The target is an AMP-binding enzyme C-terminal domain-containing protein from Pseudomonadota.

Target sequence: MFIPKVELAIDEIDGILESAVIGIPDQDFGEAVAALIVYEKNECTPEVEQILKLLREKISNFKVPKQIVAIDELPRNTMGKVQKNILRDSFAMLNSKSS

Starting antibody Fv, numbered sequentially along each chain: VH: EVKLHQSGAELVNPGASVKISCKAPGYNSPFAIIEWVKQRPGHGLEWIGEIFPILGATNYNEKFKDKATFTADTSSNTAYMQLSSLTSDDSAVYYCAKSKYLYWGQGTTVTVSS VL: DIELTQSPSSMYASLGERVTITCKASQDVGNRVNWFQQKPGKSPKTLIYHANRLMDGVPSRFSGSGSGQDYSLIISSLEFEDMGIYYCLQRQFMPYTFGGGTKLELK

The predicted pose of the binder on its target:
């Protein structure tokens, strides 16, 4: 429900080309959201902390992603939809390495 | 600037297989994607498919699913494309590309002898 | 599969001339169009991504425009080094597809 609103809010930030928001496991709440963002080349690239600050001004705190990760591109399928299953799998591998 | 380095030119017999390599920085990210493209005079450019090197996931153009096989060795930051059952139609320049085709390899020429 | 139709297939232009190359997609591709240049015997070099975003190091005389199904690459003032073949590429729908190319030659 609120995930498209979060994606739209992220997409409006200067220096961000596009985003995808996914659900992730969370020890405190069972599940949280994470954002995968794609920066525009040749533009100011805001730091993750700056993005979070801007989001807290635009959307309710419980909707703000717990983590934001920058990636090169969002993979799409034959229907033109972002492959969020692949993004969730890749995100899980990233977090397993950081533990 | 990101640089992709491909293996050298191949001259091969019909029916054989060839394995092309593509070495690039950034394979330490589970989100990295390597694309493979075929170029022939008179046939333009064709997307063969892509691999997520860390995850091992692949997407193939249906046209090439029985021709090409993608693998990767994450310890060496190298992606591979194997072409099997080679015919003269497989003679082409093959490119790898990264990051929305923003960065291209130098190309690998495969020539299948007649 | 999404068909990308480039026009013209080839053209001659003079130094300093404004050049426009078009790419028409068979469906709306959501501005996920790249433009790249390829010189004889060389690998492709991306100029424009996401329809109108200029790559670092690409001269400002290059620009991209369009949306939906209709996209254009514009060279505001042709230079000698701009000779080559120009391609569009869409990345909205798999399989990703390329235009047929536009060969640009000096007059």
């Amino acid at each position: 429900m609120f995930i498209p609103k979060v994606e739209l809010a992220i997409d409006e930030i200067d220096g961000i080309l596009e985003s995808a928001v996914i659900g992730i496991p969370d020890q405190d709440f069972g599940e949280a959201v994470a954002a995968l963002i794609v920066y525009e080349k040749n533009e100011c690239t805001p730091e993750v902390e700056q993005i979070l600050k801007l989001l807290r001004e635009k959307i309710s705190n419980f909707k703000v992603p717990k983590q934001i990760v920058a990636i090169d591109e969002l993979p799409r399928n034959t229907m033109g939809k972002v492959q969020k299953n692949i993004l969730r799998d890749s995100f899980a591998m990233l977090n397993s390495k950081s533990s | 600037e990101v640089k992709l380095h491909q293996s050298g030119a191949e001259l091969v017999n019909p029916g054989a297989s060839v394995k092309i390599s593509c070495k690039a920085p950034g394979y330490n990210s589970p989100f990295a994607i390597i694309e493979w493209v075929k170029q022939r005079p008179g046939h333009g450019l064709e997307w063969i498919g892509e691999i997520f090197p860390i995850l091992g996931a692949t997407n193939y153009n249906e046209k090439f699913k029985d021709k090409a096989t993608f693998t990767a060795d994450t310890s060496s930051n190298t992606a591979y494309m194997q072409l099997s059952s080679l015919t003269s139609d497989d003679s082409a320049v093959y490119y790898c590309a990264k990051s929305k085709y923003l960065y291209w390899g130098q190309g690998t020429t495969v020539t299948v002898s007649s | 599969d999404i068909e990308l139709t480039q026009s013209p297939s080839s053209m001659y232009a003079s130094l300093g001339e404004r050049v426009t190359i078009t790419c028409k997609a068979s469906q709306d591709v959501g501005n996920r169009v790249n433009w790249f240049q390829q010189k004889p015997g060389k690998s492709p070099k991306t100029l424009i991504y996401h329809a109108n975003r200029l790559m670092d190091g690409v001269p400002s005389r290059f620009s991209g425009s369009g949306s939906g199904q209709d996209y254009s690459l514009i060279i505001s003032s042709l230079e000698f080094e701009d000779m080559g073949i120009y391609y569009c590429l869409q990345r909205q729908f798999m399989p990703y597809t390329f235009g047929g190319g536009t060969k640009l030659e000096l007059k």

All structures and binding outcomes here come from computation, not experiment.

Trial 1 makes heavy-chain L102A, and predicted affinity increases. The CDR-H3 leucine only grazes target K41, and alanine holds no steady contact, so the benefit is probably indirect. Light-chain Y49 trades its contacts with target K41 for a hydrogen bond to the E40 backbone, and light-chain Y96 gains one to the backbone of target R76. This variant becomes the incumbent, the design on which further mutations are made.

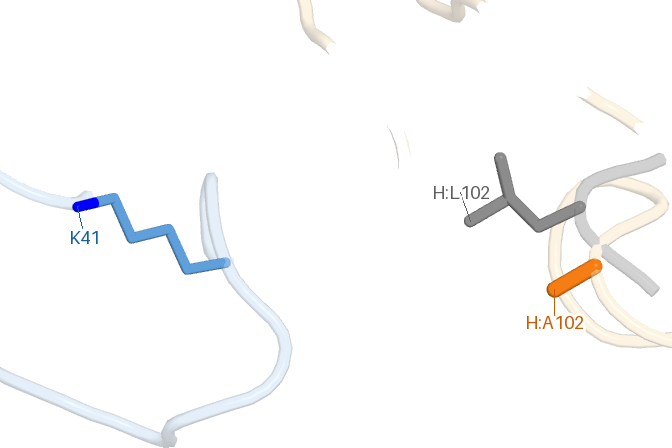
Heavy-chain L102A beside target K41, with the old side chain gray, the new one orange and the target blue. In every panel, a dashed line is a polar contact in that particular model; only those that persist from model to model count as bonds in the text.

Trial 2 combines heavy-chain A32P+A57V+K100S, and predicted affinity increases. In CDR-H2, the larger V57 rests against target I86, which alanine hardly reaches. In CDR-H3, S100 replaces lysine's packing against target D72 and E73 with a backbone hydrogen bond to E73, while P32 in CDR-H1 just brushes D72. The binder shifts: heavy-chain P30 leaves target S90 and M93, and heavy-chain F31 and I54 reach target K97. No single mutation can be credited, and all three enter the incumbent.

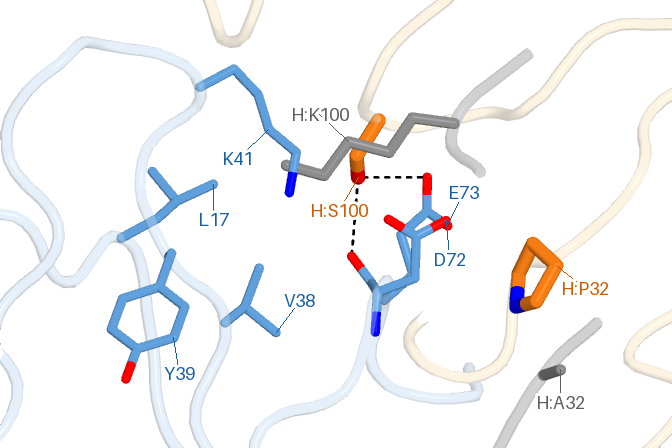
Heavy-chain K100S and A32P, with target residues including K41, D72 and E73.

With heavy-chain F31Y+S100N and light-chain R91K in trial 3, predicted affinity stays about level. Y31 keeps the ring contacts with target L94 and K97, adds I71 and hydrogen-bonds to the L94 backbone. N100 preserves the backbone hydrogen bond to target E73, and K91 the salt bridge to it. The extra contacts bring no net gain, and the incumbent stands.

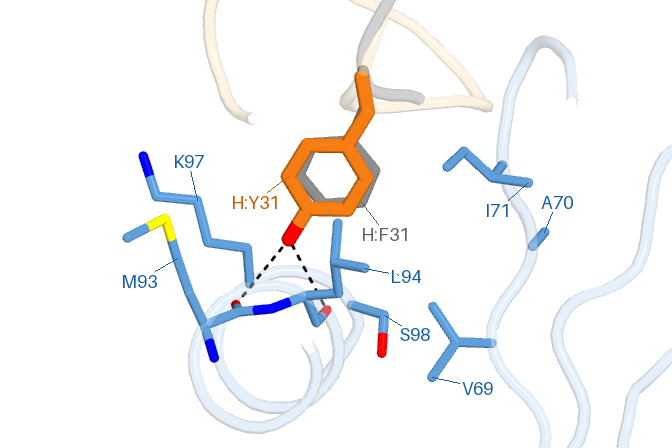
Heavy-chain F31Y among target residues including I71, L94 and K97.

Trial 4 joins heavy-chain Y101F to light-chain R53S+L54P, and predicted affinity decreases. In CDR-L2, serine cannot replace arginine's salt bridge to target E40, and position 54 makes only glancing contact before or after. Neither ring at heavy-chain 101 steadily touches the target. The missing bridge is a plausible cause, although the model also loses the light-chain R91 bridge to target E73 and heavy-chain packing against target K97. The mutations are dropped.

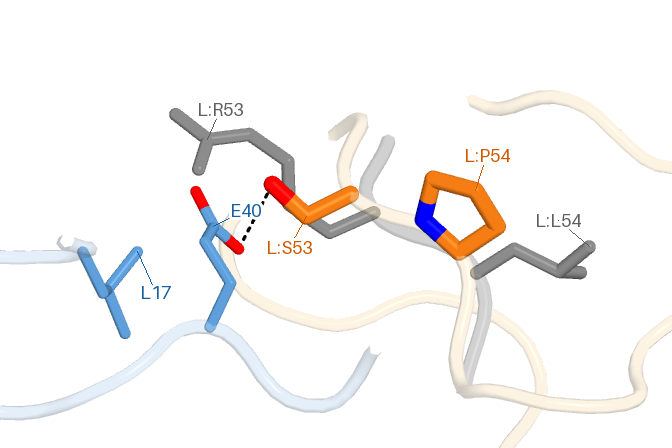
Light-chain R53S+L54P near target L17 and E40.

In trial 5, heavy-chain L55M+S99V and light-chain Y49D decrease predicted affinity sharply. The framework residue Y49 lies against target L17, E40 and K41, hydrogen-bonding to E40 and the K41 backbone. Aspartate exchanges all this for a salt bridge to K41, likely a poor trade for a broad ring with a polar tip. The other mutations may contribute: M55 keeps target I86 but swaps P75 and L94 for S90, and V99 puts a nonpolar group against the charged target K41 and D72. None is kept.

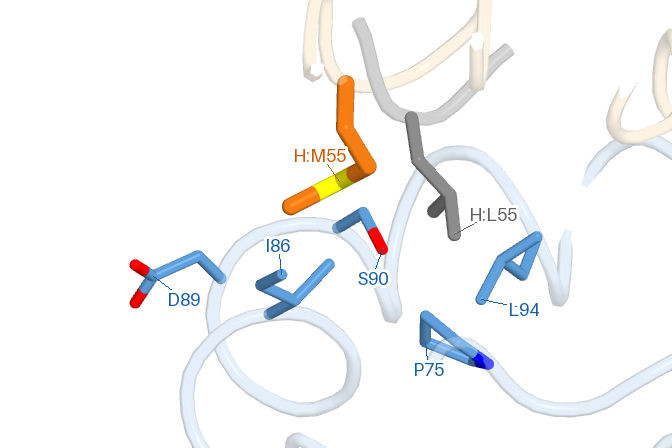
Heavy-chain L55M with target P75, I86, D89, S90 and L94.

Trial 6, heavy-chain P30V, leaves predicted affinity essentially unchanged. Proline's backbone hydrogen-bonds to that of target D72, whereas valine has no lasting contact. That bond appears dispensable here, and the incumbent keeps P30.

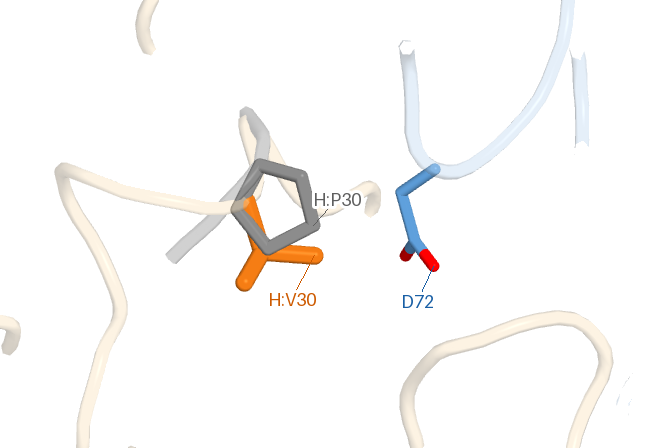
Heavy-chain P30V and target D72.

Trial 7 introduces heavy-chain Y101W and light-chain Y49Q+R91K, and predicted affinity decreases. Q49 still touches target L17 but gives up the packing and hydrogen bonds at E40 and K41. K91 makes no bridge to target E73, though it does in trial 3, and W101 finds no steady partner. New contacts, including a salt bridge from light-chain R32 to target E18, do not make up the difference. With trial 5, this suggests that Y49 matters, though neither trial isolates it. The incumbent remains.

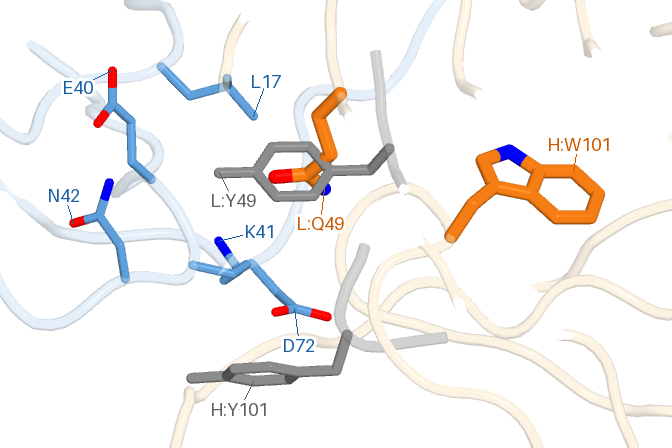
Light-chain Y49Q and heavy-chain Y101W with target L17, E40, K41, N42 and D72.

Trial 8 makes light-chain R32Q, and predicted affinity decreases steeply. The CDR-L1 arginine lies against target R76, so removing a charge might be expected to relieve repulsion. Instead, the variant cannot be placed reliably on the target. Arginines can stack despite their charges, and R32 also bridges to target E18 in some models, including the starting one. Either role could matter, but without a trustworthy structure the cause is uncertain. R32 stays.

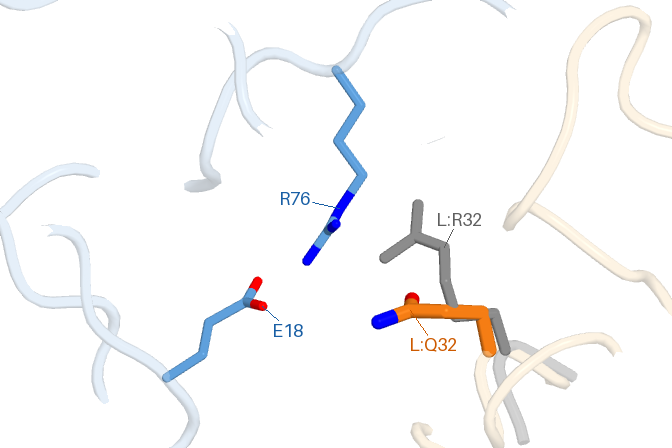
Light-chain R32Q with target E18 and R76.

With heavy-chain I33Q+T58I+Y101F in trial 9, predicted affinity increases. Q33 keeps isoleucine's contact with target E73 and adds a backbone hydrogen bond to D72, and a polar residue plausibly suits this acidic pair better. Positions 58 and 101 have no steady target contact before or after. Elsewhere, heavy-chain K98 gains a salt bridge to target D72, while heavy-chain F31 reaches target V69 and pairs its backbone with that of D72. Heavy-chain E35 also no longer sits close to the like charge of target E73. Although their separate effects are unknown, all three mutations join the incumbent.

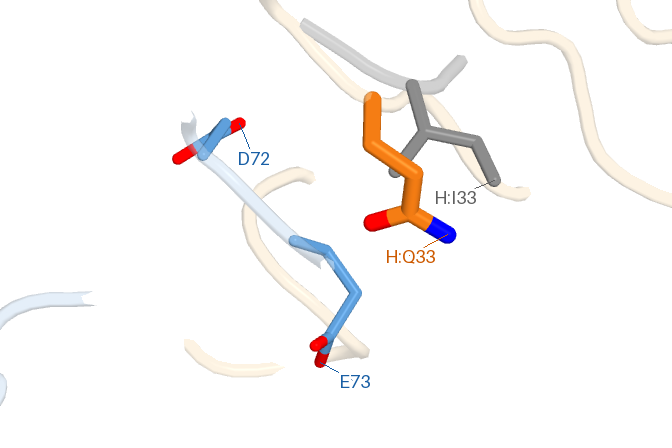
Heavy-chain I33Q beside target D72 and E73.

Heavy-chain S29K, in trial 10, decreases predicted affinity. The small CDR-H1 serine sits against target D72, but lysine forms no stable contact despite its complementary charge. Nearby heavy-chain F31 loses target V69, I71 and its backbone bond to D72, suggesting that the loop seats differently. The incumbent keeps serine.

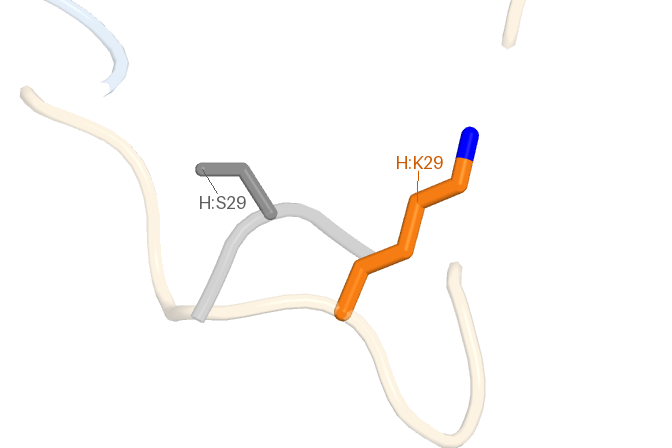
Heavy-chain S29K, with the old binder laid onto the new pose and no target residue near enough to draw.

Trial 11 makes heavy-chain S29G+Q33H+S99A, and predicted affinity decreases. Each position loosens its hold on target D72: G29 loses the packing, H33 the backbone hydrogen bond, and A99 the bond made by serine's hydroxyl, along with close contact to target K41. Heavy-chain F31 sheds the same contacts as in trial 10. A weakened network around D72 is the likely reason, and the set is discarded.

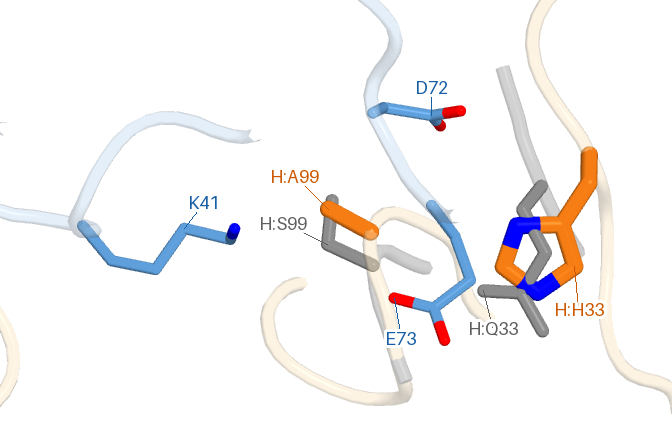
Heavy-chain Q33H+S99A with target K41, D72 and E73.

In trial 12 the mutation is heavy-chain K98R, and predicted affinity decreases. Both side chains form a salt bridge from CDR-H3 to target D72, so that contact does not explain the result. Heavy-chain F31 again loses target V69, I71 and the D72 backbone bond, hinting that the bulkier arginine disturbs the neighbouring loop. Lysine is retained.

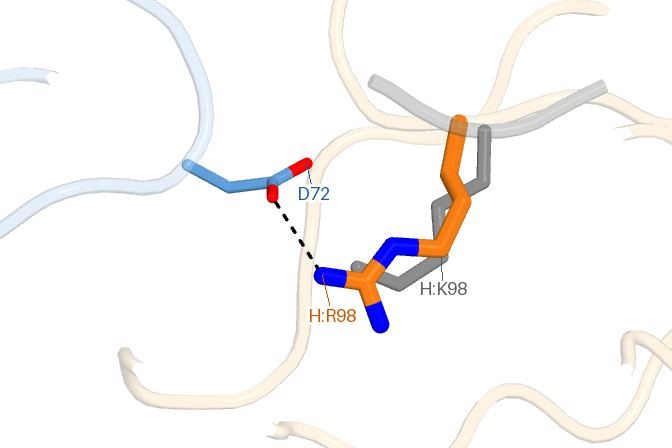
Heavy-chain K98R beside target D72.

After heavy-chain I54L in trial 13, predicted affinity is about the same. The CDR-H2 isoleucine rests on target M93, while leucine only skims M93 and K97. Close packing at this spot seems to contribute little, and the incumbent is unchanged.

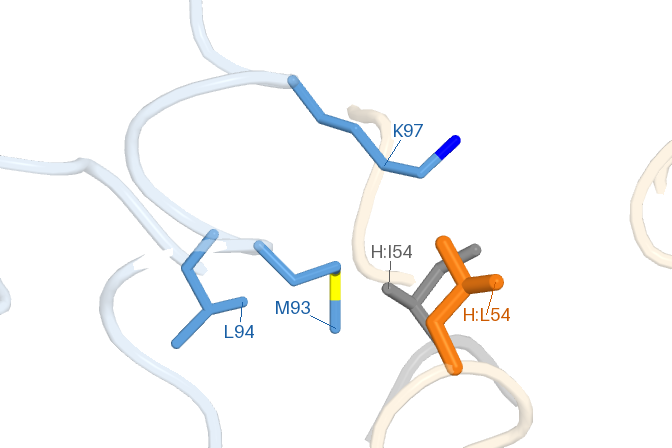
Heavy-chain I54L with target M93, L94 and K97.

Trial 14 combines heavy-chain P32L+S99D with light-chain M94K, giving a large decrease in predicted affinity. No reliable binding pose emerges, so only the old contacts offer clues. S99 hydrogen-bonds to target D72, which aspartate could repel. M94 in CDR-L3 lies along target N77 and T78, pairing with the T78 backbone, and a charge may fit poorly there. P32 makes little contact but may shape its loop. None of the mutations carries forward.

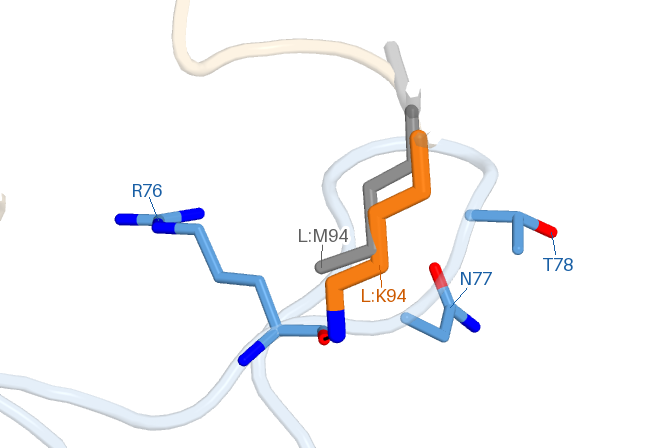
Light-chain M94K with target R76, N77 and T78.

Trial 15 makes the reversion heavy-chain S100K, and predicted affinity holds roughly steady. Lysine leans on target E73 where serine hydrogen-bonds to it. Light-chain R91 loses its bridge to E73, and heavy-chain F31 loses target V69 and the D72 backbone bond, so these contacts are not indispensable. New packing of heavy-chain L55 against target I86 and light-chain D56 against target E43 may compensate. The incumbent keeps S100.

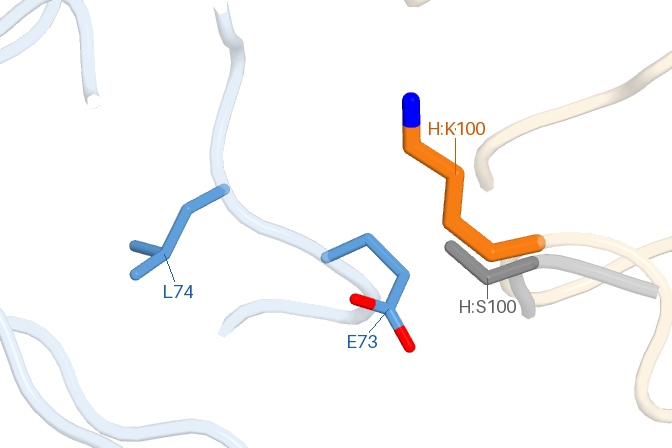
Heavy-chain S100K near target E73 and L74.

Trial 16 brings together heavy-chain F52Y+Y103W and light-chain R32Y, and predicted affinity decreases greatly. The variant has no dependable pose. In the incumbent, F52 covers target E73, L74 and P75, Y103 grazes target K41, and R32 bridges to target E18 while lying against R76. Losing R32 is the leading suspect given trial 8, though the larger heavy-chain side chains may share the blame. The set is dropped.

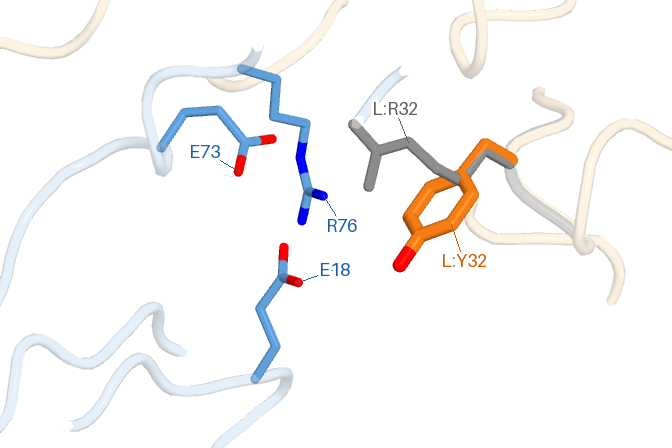
Light-chain R32Y, laid onto the earlier design's pose, with target E18, E73 and R76.

The best design is the incumbent from trial 9, with a confidently modelled interface and a large increase in predicted affinity over the start. It carries heavy-chain A32P+I33Q+A57V+T58I+K100S+Y101F+L102A and the original light chain.

Final design: VH: EVKLHQSGAELVNPGASVKISCKAPGYNSPFPQIEWVKQRPGHGLEWIGEIFPILGVINYNEKFKDKATFTADTSSNTAYMQLSSLTSDDSAVYYCAKSSFAYWGQGTTVTVSS VL: DIELTQSPSSMYASLGERVTITCKASQDVGNRVNWFQQKPGKSPKTLIYHANRLMDGVPSRFSGSGSGQDYSLIISSLEFEDMGIYYCLQRQFMPYTFGGGTKLELK

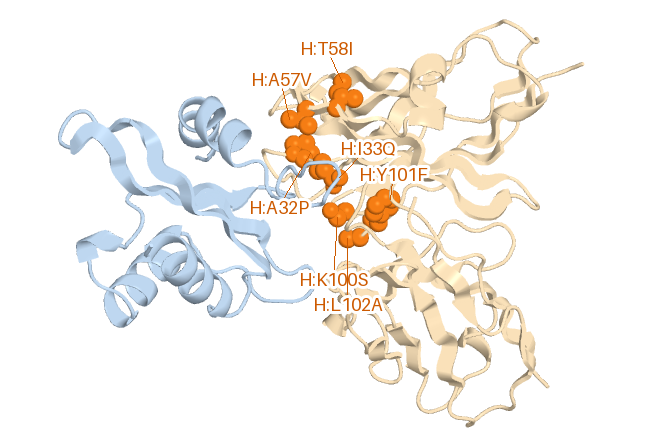
The final complex, with the target pale blue, the binder pale orange and side chains that differ from the start as orange spheres.

Against this target, the predictions favor a closely fitted polar network around its acidic D72 and E73: small serines at heavy-chain 29 and 99, glutamine at 33, and lysine rather than arginine at 98. Beside it they favor hydrophobic cover, with heavy-chain F31 on target V69, I71 and L94, heavy-chain F52 and L55 around target P75, and heavy-chain V57 on target I86. Heavy-chain positions 30, 54 and 100 tolerate the alternatives tried.

On the light chain, the predictions favor arginine at 32 against target E18 and R76, the clearest single-residue preference. Combined mutations also point to tyrosine at 49 across target L17, E40 and K41, arginine at 53 opposite target E40 and, less certainly, methionine at 94 along target N77 and T78. They argue against placing an acid beside target D72, trading broad aromatic contact for a lone salt bridge, or adding bulk that unseats heavy-chain F31. Charge alone is a poor guide, since both adding a lysine near target D72 and removing an arginine near target R76 can decrease predicted affinity.